The target is a putative CBS domain-containing protein from Rhodospirillales: MKVSKFLKLHGMLLLTMHPDFTLAEAARRFAQPVGSRKFSLAVVTDVDDHVLGVLSLGDIAHALGKYEEKAAHMLVRDVMTTAITSCGVDDDLEDVLKRMAGTGIRHMPVLEGGKLSGLVARRDALEFLYQQASLDVAHLTDWLFRSDARY

The starting design is a 67-residue minibinder: MSEEDDEEFREFLRAVLRFLREGGPDIDLDNPADREKFLDFLERAFDYFIENGKPPPPEKMEEMMKQ

Modelled complex:
């Protein structure tokens, strides 16, 4: 399955941030649910949707532990991870999962034409593919045992 | 990805499905705590599959589920 198809069917919500946000502003953005969804990772982008880095709640927690109350005025660009690994919309989702397992990466920004198009969270992709497999098995089993004898 | 790689991954997912249906603990995926426990297990099982080229045996899956 292509990453583009996963993004379309899964309907992933994506949190983005500007690199000039303070960590206090970033923390407030993480604390604001979108619907029932809470975020643990944000993609840091410029105004043209070029990916500059990623920021996790762990990054904010680390800065708070190191710099205490001063951390709230530090900027996202000062603590974000800039050595990011991304994937393309035409990449195979299972290959992306294998790359994540091999490198310990849990999230990959998805790029289309060099701009942010979505995010693959390893956990979400595995759950989605498990649910697809579960539906396929249930459908086949139901069809075999409730067959109308057309086969 | 090749047809054989796709089939190996599908076999991994079927092994997990079989484990949960035939001997795994009752897990309610509508319960948030059970869902988190299941997803933790699924990630560990996938890591095993990638490292070993085959799904975890049922005894290993039981160990992973208890964590």
């Amino acid at each position: 399955m292509k990453v583009s198809k996963f993004l379309k069917l899964h309907g992933m919500l994506l949190l983005t941030m500007h690199p000039d946000f303070t960590l206090a502003e970033a923390a407030r953005r993480f604390a604001q649910p979108v619907g029932s969804r809470k975020f643990s990772l944000a993609v840091v982008t410029d105004v043209d949707d070029h990916v500059l880095g990623v920021l996790s709640l762990g990054d904010i927690a680390h800065a708070l532990g190191k710099y205490e109350e001063k951390a709230a005025h530090m900027l996202v660009r000062d603590v974000m991870t800039t050595a990011i690994t991304s994937c393309g919309v035409d990449d195979d989702l299972e290959d992306v999962l294998k790359r994540m397992a091999g490198t310990g990466i849990r999230h990959m920004p998805v790029l289309e034409g060099g701009k942010l198009s979505g995010l693959v969270a390893r956990r979400d992709a595995l759950e989605f593919l498990y649910q697809q497999a579960s539906l396929d098995v249930a459908h086949l089993t139901d069809w075999l045992f409730r067959s109308d004898a057309r086969y | 990805m090749s047809e054989e790689d796709d089939e190996e991954f599908r076999e991994f997912l079927r092994a997990v499905l079989r484990f949960l249906r035939e001997g795994g603990p009752d897990i309610d995926l509508d319960n948030p705590a059970d869902r988190e426990k299941f997803l933790d297990f699924l990630e560990r099982a996938f890591d095993y599959f990638i490292e070993n080229g085959k799904p975890p045996p049922p005894e290993k899956m039981e160990e992973m589920m208890k964590q």

The site is largely helical. On the target, Leu97, Ala101, Leu126, Leu129, Tyr130 and Ala133 form a hydrophobic surface, bordered by acidic Glu94, Asp95 and Glu127 and basic Lys98, Arg122 and Arg123. The binder covers it with its first two helices.

All structures and changes in binding described here come from computation, not experiment. Each variant is made from the best design so far, called the parent, and compared with it.

## Arg10→Tyr

Arg10, in the binder's first helix, makes no stable contact with the target. Replacing it with tyrosine leaves predicted affinity essentially unchanged, and the parent stays. The tyrosine finds no partner either, suggesting that this position lies outside the interface.

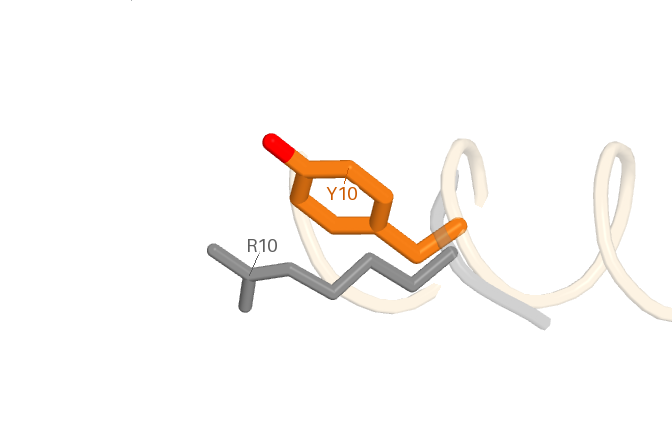
Arg10→Tyr, with the old side chain gray and the new one orange; target residues, blue in other close-ups, are too distant to appear. Only one of the repeated predictions is pictured each time, with dashes for its possible hydrogen bonds; some don't hold up in repeat predictions, and the text doesn't count them.

## Glu43→Arg

This mutation reverses the charge of a second-helix glutamate that forms salt bridges with target Arg106, Arg122 and Arg123. Predicted affinity is far lower, and Glu43 is retained. The variant cannot be placed reliably on the target, probably because the arginine cluster repels another positive charge.

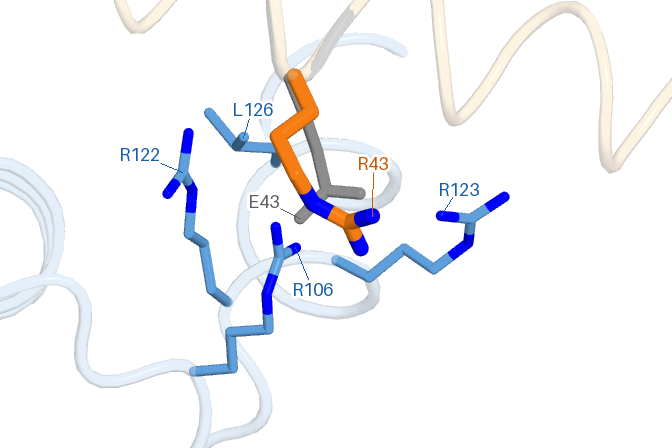
Glu43→Arg, overlaid on the parent's pose near target Arg106, Arg122 and Arg123.

## Leu17→Ile

Leu17, in the first helix, rests against target Tyr130, Ala133 and Ser134. With isoleucine, predicted affinity is higher, and the variant becomes the parent. Ile17 touches the same residues, so the contacts do not explain the gain.

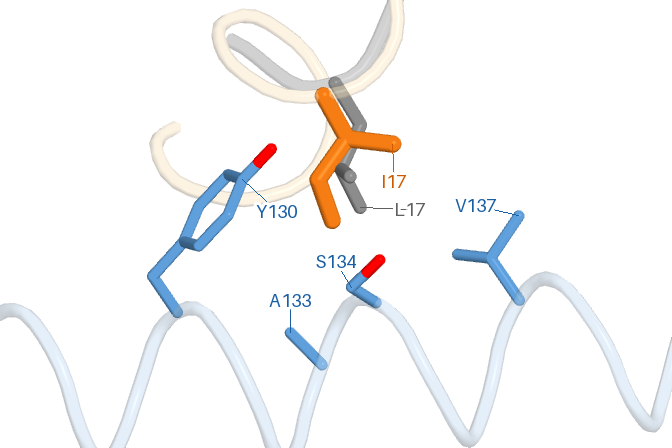
Leu17→Ile beside target Tyr130, Ala133, Ser134 and Val137.

## Phe9→Leu

Earlier in that helix, leucine replaces a phenylalanine lying against target Glu94 and Leu129. Predicted affinity rises, and the mutation is carried forward. Leu9 touches only Glu94; a smaller side chain may fit more easily at this acidic edge.

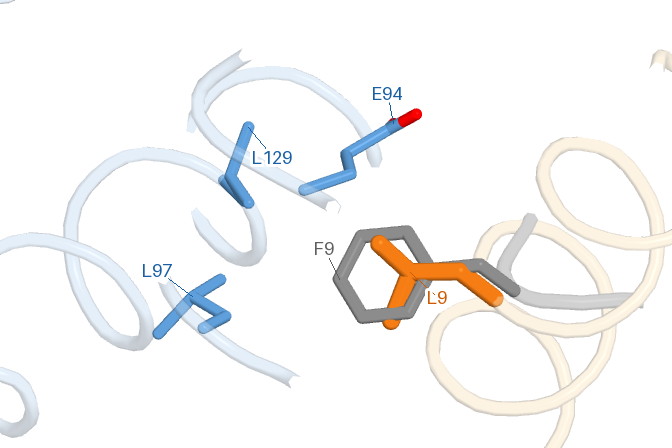
Phe9→Leu with target Glu94, Leu97 and Leu129.

## Leu39→Ile

Leu39, in the second helix, packs against target Arg123 and Glu127. The isoleucine variant has lower predicted affinity and is set aside. Ile39 keeps both partners, but binder Glu36 loses its backbone hydrogen bond to Arg123. Branching nearer the backbone may disturb the local fit.

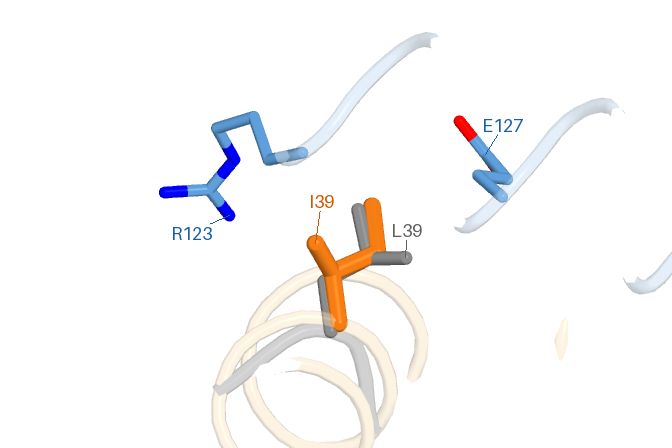
Leu39→Ile beside target Arg123 and Glu127.

## Phe46→Gln

Glutamine replaces a second-helix ring that covers target Leu97, Ala101 and Leu126. The result is higher predicted affinity and a new parent. Gln46 still touches Leu126 and hydrogen-bonds to target Arg122, while binder Glu8 and Arg35 gain salt bridges to target Lys98 and Asp124, respectively. These polar contacts may outweigh the reduced packing and the loss of binder Glu43's bridge to Arg122.

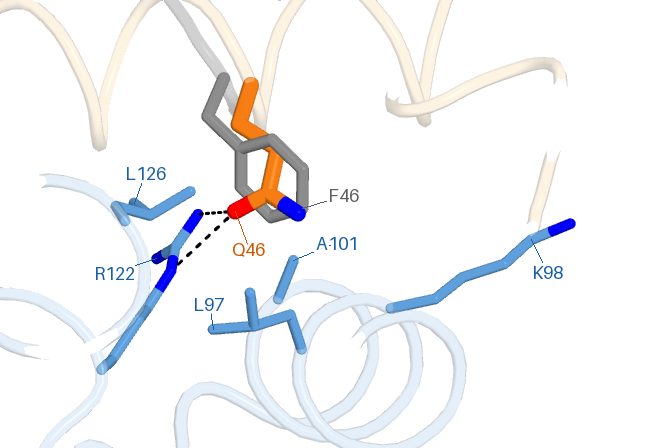
Phe46→Gln among target Leu97, Ala101, Arg122 and Leu126.

## Leu42→Arg

Leu42, also in the second helix, sits against target Leu126. Arginine here makes predicted affinity much lower, so the parent stands. No dependable bound arrangement emerges, plausibly because a long, charged side chain is hard to bury against this hydrophobic patch.

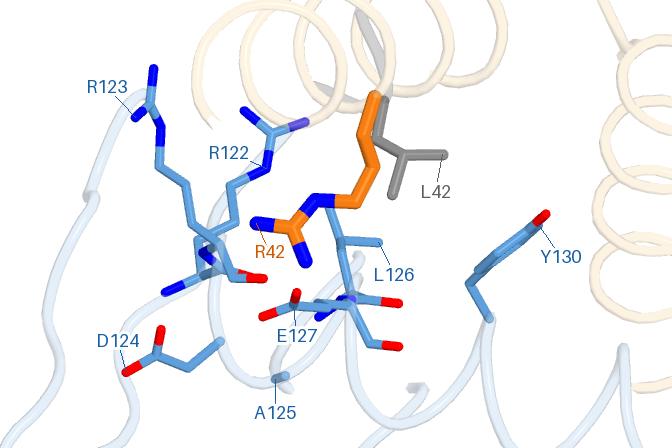
Leu42→Arg, overlaid on the parent's pose near target Arg123, Leu126, Glu127 and Tyr130.

## Leu42→Val

Valine shortens the same side chain facing target Leu126 while keeping it hydrophobic. Predicted affinity is again far lower, and leucine stays. Val42 still reaches Leu126, but binder Leu39 loses contact with target Glu127. Both substitutions together suggest that this position needs leucine's size and shape as well as its hydrophobicity.

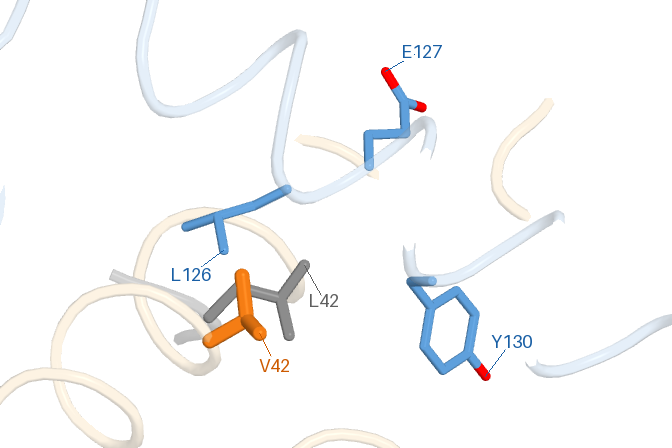
Leu42→Val with target Leu126, Glu127 and Tyr130.

## Arg35→His

Arg35, in the second helix, forms salt bridges with target Asp124 and Glu127. Histidine gives about the same predicted affinity and is not adopted. His35 lies against Glu127 and hydrogen-bonds to it, which may compensate for the lost bridges.

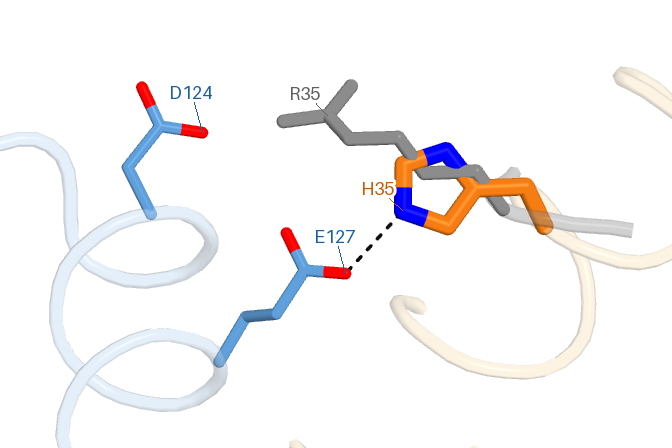
Arg35→His beside target Asp124 and Glu127.

## Glu8→Gln and Phe38→Glu

These mutations alter Glu8, which pairs with target Lys98 from the first helix, and Phe38, which meets target Tyr130 from the second. Together they give far lower predicted affinity, and neither is kept. The modelled complex is uncertain. Losing a salt bridge or exchanging aromatic packing for a carboxylate could each be costly, and their effects cannot be separated.

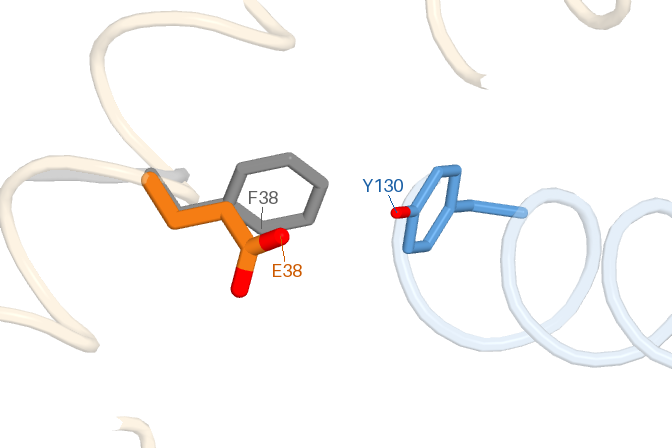
Phe38→Glu beside target Tyr130.

## Leu29→Lys

Leu29 lies in a binder loop and only grazes target Glu127 and Gln131. Predicted affinity is lower with lysine, so leucine remains. Lys29 makes no lasting target contact, despite the nearby glutamate. So marginal a contact explains little; the leucine may instead help to organize the loop.

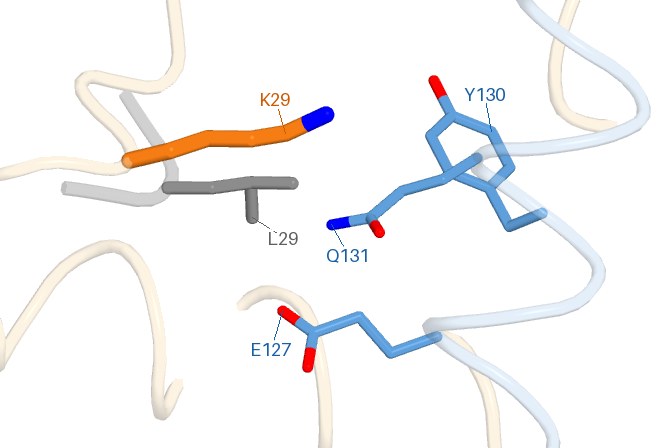
Leu29→Lys near target Glu127, Tyr130 and Gln131.

## Met1→Arg and Phe38→Pro

Arginine replaces the binder's Met1, which brushes target Asp95, and proline replaces the ring against target Tyr130. Predicted affinity falls steeply, and the parent is retained. The variant has no well-defined position on the target. Proline could both remove packing and distort the second helix, although its effect is not isolated.

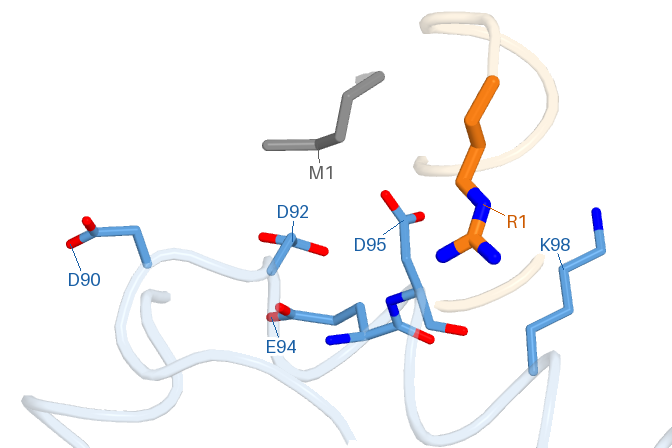
Met1→Arg, overlaid on the parent's pose near target Asp92, Glu94, Asp95 and Lys98.

## Asp5→Ser and Leu9→Val

Both first-helix positions face target Glu94, which Asp5 touches lightly and Leu9 more fully. With serine and valine, predicted affinity is higher, and both enter the parent. Ser5 contacts target Glu94 and Asp95, hydrogen-bonding to the latter, while Val9 stays against Glu94. Removing a negative charge beside these acids plausibly helps, but either mutation may contribute.

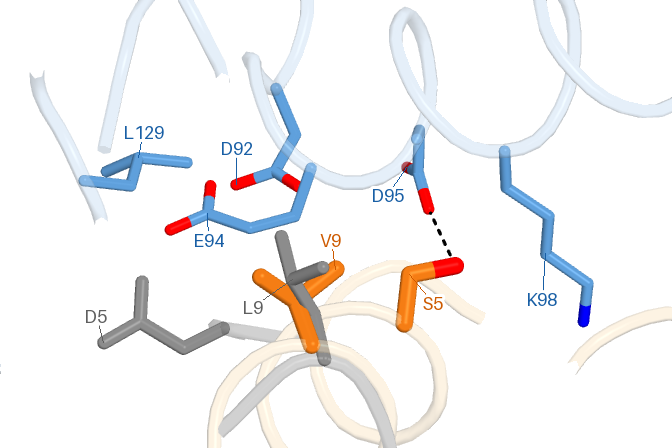
Asp5→Ser and Leu9→Val near target Glu94 and Asp95, with the old binder overlaid on the new pose.

## Ile17→Tyr and Glu36→Lys

Ile17 packs against target Tyr130 and Ala133, while Glu36, in the second helix, holds target Arg123 through a salt bridge and a backbone hydrogen bond. The double variant has much lower predicted affinity and is discarded. Its contacts cannot be assigned with confidence. Tyrosine may crowd the target helix, lysine may repel Arg123, or both.

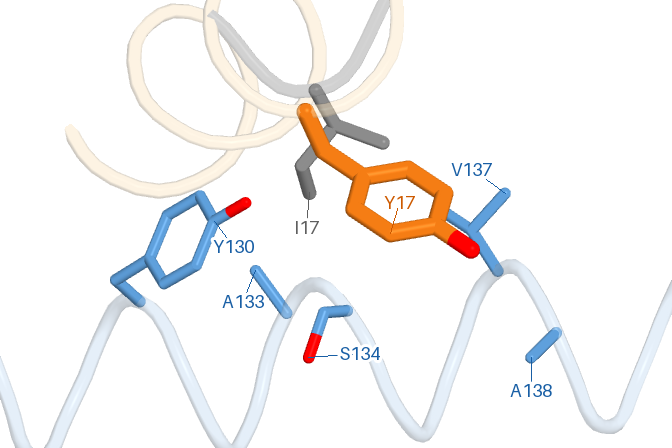
Ile17→Tyr with target Tyr130, Ala133, Ser134 and Val137.

## Leu39→Ala

Alanine trims the leucine that spans target Arg123 and Glu127. Predicted affinity is far lower, leaving the parent in place. Ala39 reaches only Arg123, which suggests that a longer side chain is needed to cover the nonpolar stems of both residues.

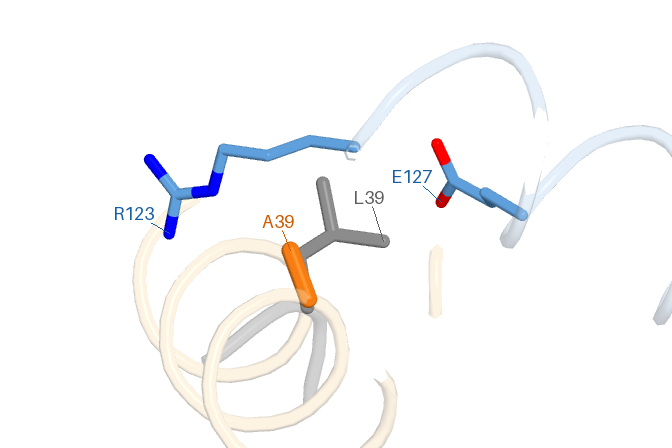
Leu39→Ala beside target Arg123 and Glu127.

## Gln46→Phe, Tyr48→Trp, Ile50→Val and Met65→Phe

In the parent's second helix, Gln46 hydrogen-bonds to target Arg122 and Ile50 touches target Lys98. Neither Tyr48 nor the third-helix Met65 has a regular target partner. The four mutations together raise predicted affinity, and all are carried forward.

The restored Phe46 covers target Leu97, Lys98, Ala101 and Leu126, and Val50 meets Lys98 and Ala101. Binder Glu43 regains its bridge to Arg122, while Trp48 and Phe65 remain off the interface. Broader hydrophobic packing is a plausible cause, but no single mutation can be credited. Since glutamine was favored over phenylalanine earlier, the preference at position 46 may depend on its surroundings.

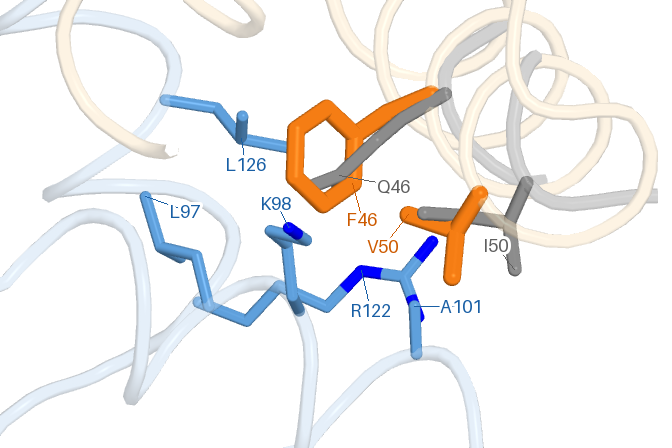
Gln46→Phe and Ile50→Val among target Leu97, Lys98, Ala101, Arg122 and Leu126.

## Leu39→Gln

A polar amide now replaces the leucine against target Arg123 and Glu127. Predicted affinity is lower, and the mutation is dropped. Gln39 touches and hydrogen-bonds to both residues, but binder Glu36 loses its salt bridge to Arg123. The new bonds apparently do not make up for that bridge and leucine's nonpolar fit.

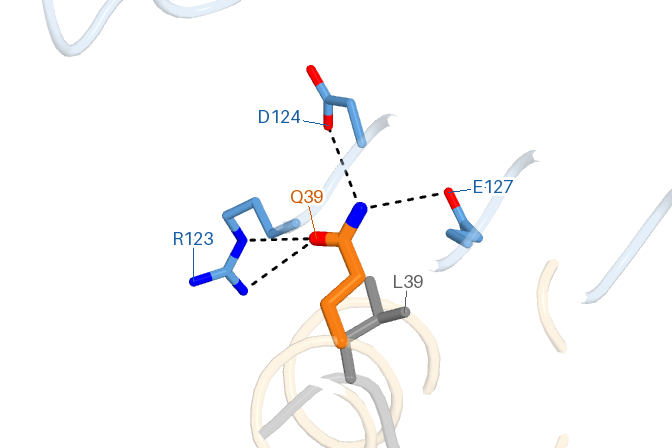
Leu39→Gln with target Arg123, Asp124 and Glu127.

## Arg35→Lys

In the current parent, Arg35 pairs with target Glu127. Lysine makes little difference to predicted affinity, so arginine stays. Lys35 forms the same bridge; together with the histidine result, this suggests that several polar partners suit Glu127.

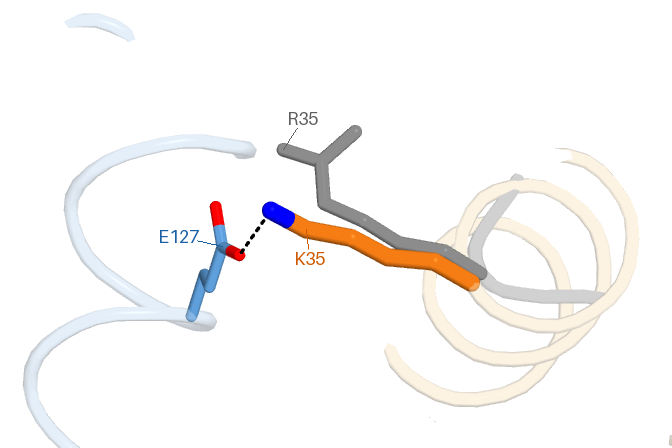
Arg35→Lys beside target Glu127.

## Arg21→Glu

This mutation reverses the charge of a first-helix arginine that just reaches target Val137. Predicted affinity holds roughly level, and the parent is kept. Glu21 is equally peripheral, which probably explains why its charge matters little.

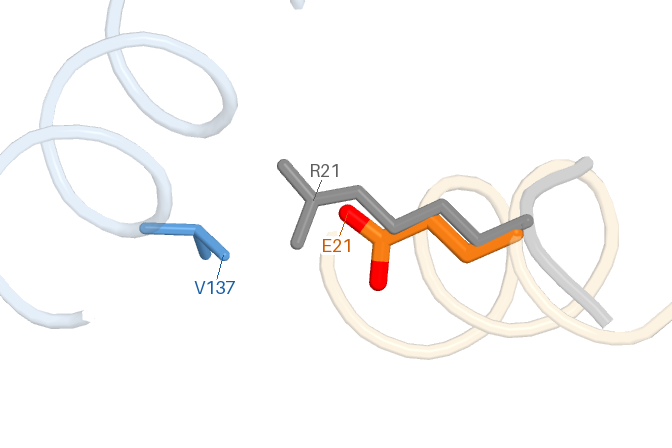
Arg21→Glu near target Val137.

## The resulting design and the target's preferences

The best design overall is the variant made with four simultaneous mutations: MSEESDEEVREFLRAVIRFLREGGPDIDLDNPADREKFLDFLERAFDWFVENGKPPPPEKMEEMFKQ

It differs from the start by Asp5→Ser, Phe9→Val, Leu17→Ile, Tyr48→Trp, Ile50→Val and Met65→Phe. Its predicted affinity is far higher, and its interface is modelled with confidence.

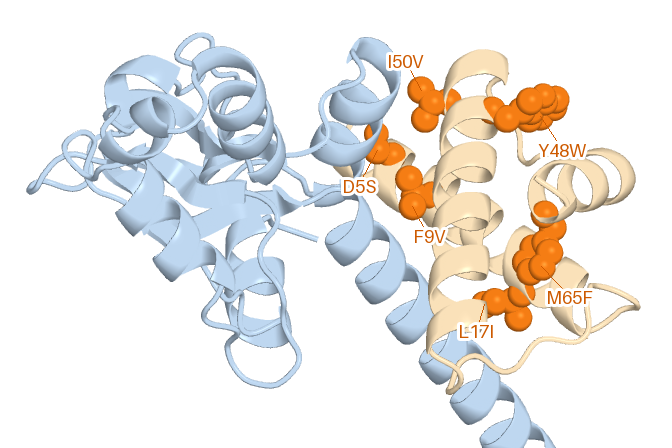
The final complex, with the target pale blue, the binder pale orange and side chains that differ from the start as orange spheres.

The predictions favor a closely fitted hydrophobic center. Binder Leu13, Val16, Ile17 and Phe38 gather around target Tyr130, Leu42 meets target Leu126, and Leu39 spans target Arg123 and Glu127. Leucine is preferred to every alternative tried at positions 39 and 42. Binder Phe46 and Val50 extend the packing toward target Ala101, although glutamine at position 46 is favored in one background.

Around this center, the predictions favor complementary polar groups. Acids at binder positions 36, 40, 43 and 47 face target Arg122 and Arg123, while arginine, lysine or histidine at position 35 can meet target Glu127. Small, neutral residues at positions 5 and 9, tested together, suit the edge formed by target Glu94 and Asp95. The changes to avoid are positive charge facing the target's arginines, charged or shortened side chains in the center, and lysine in place of the loop's Leu29. Replacing Phe38 or enlarging Ile17 also appears risky, though that evidence comes only from combined mutations.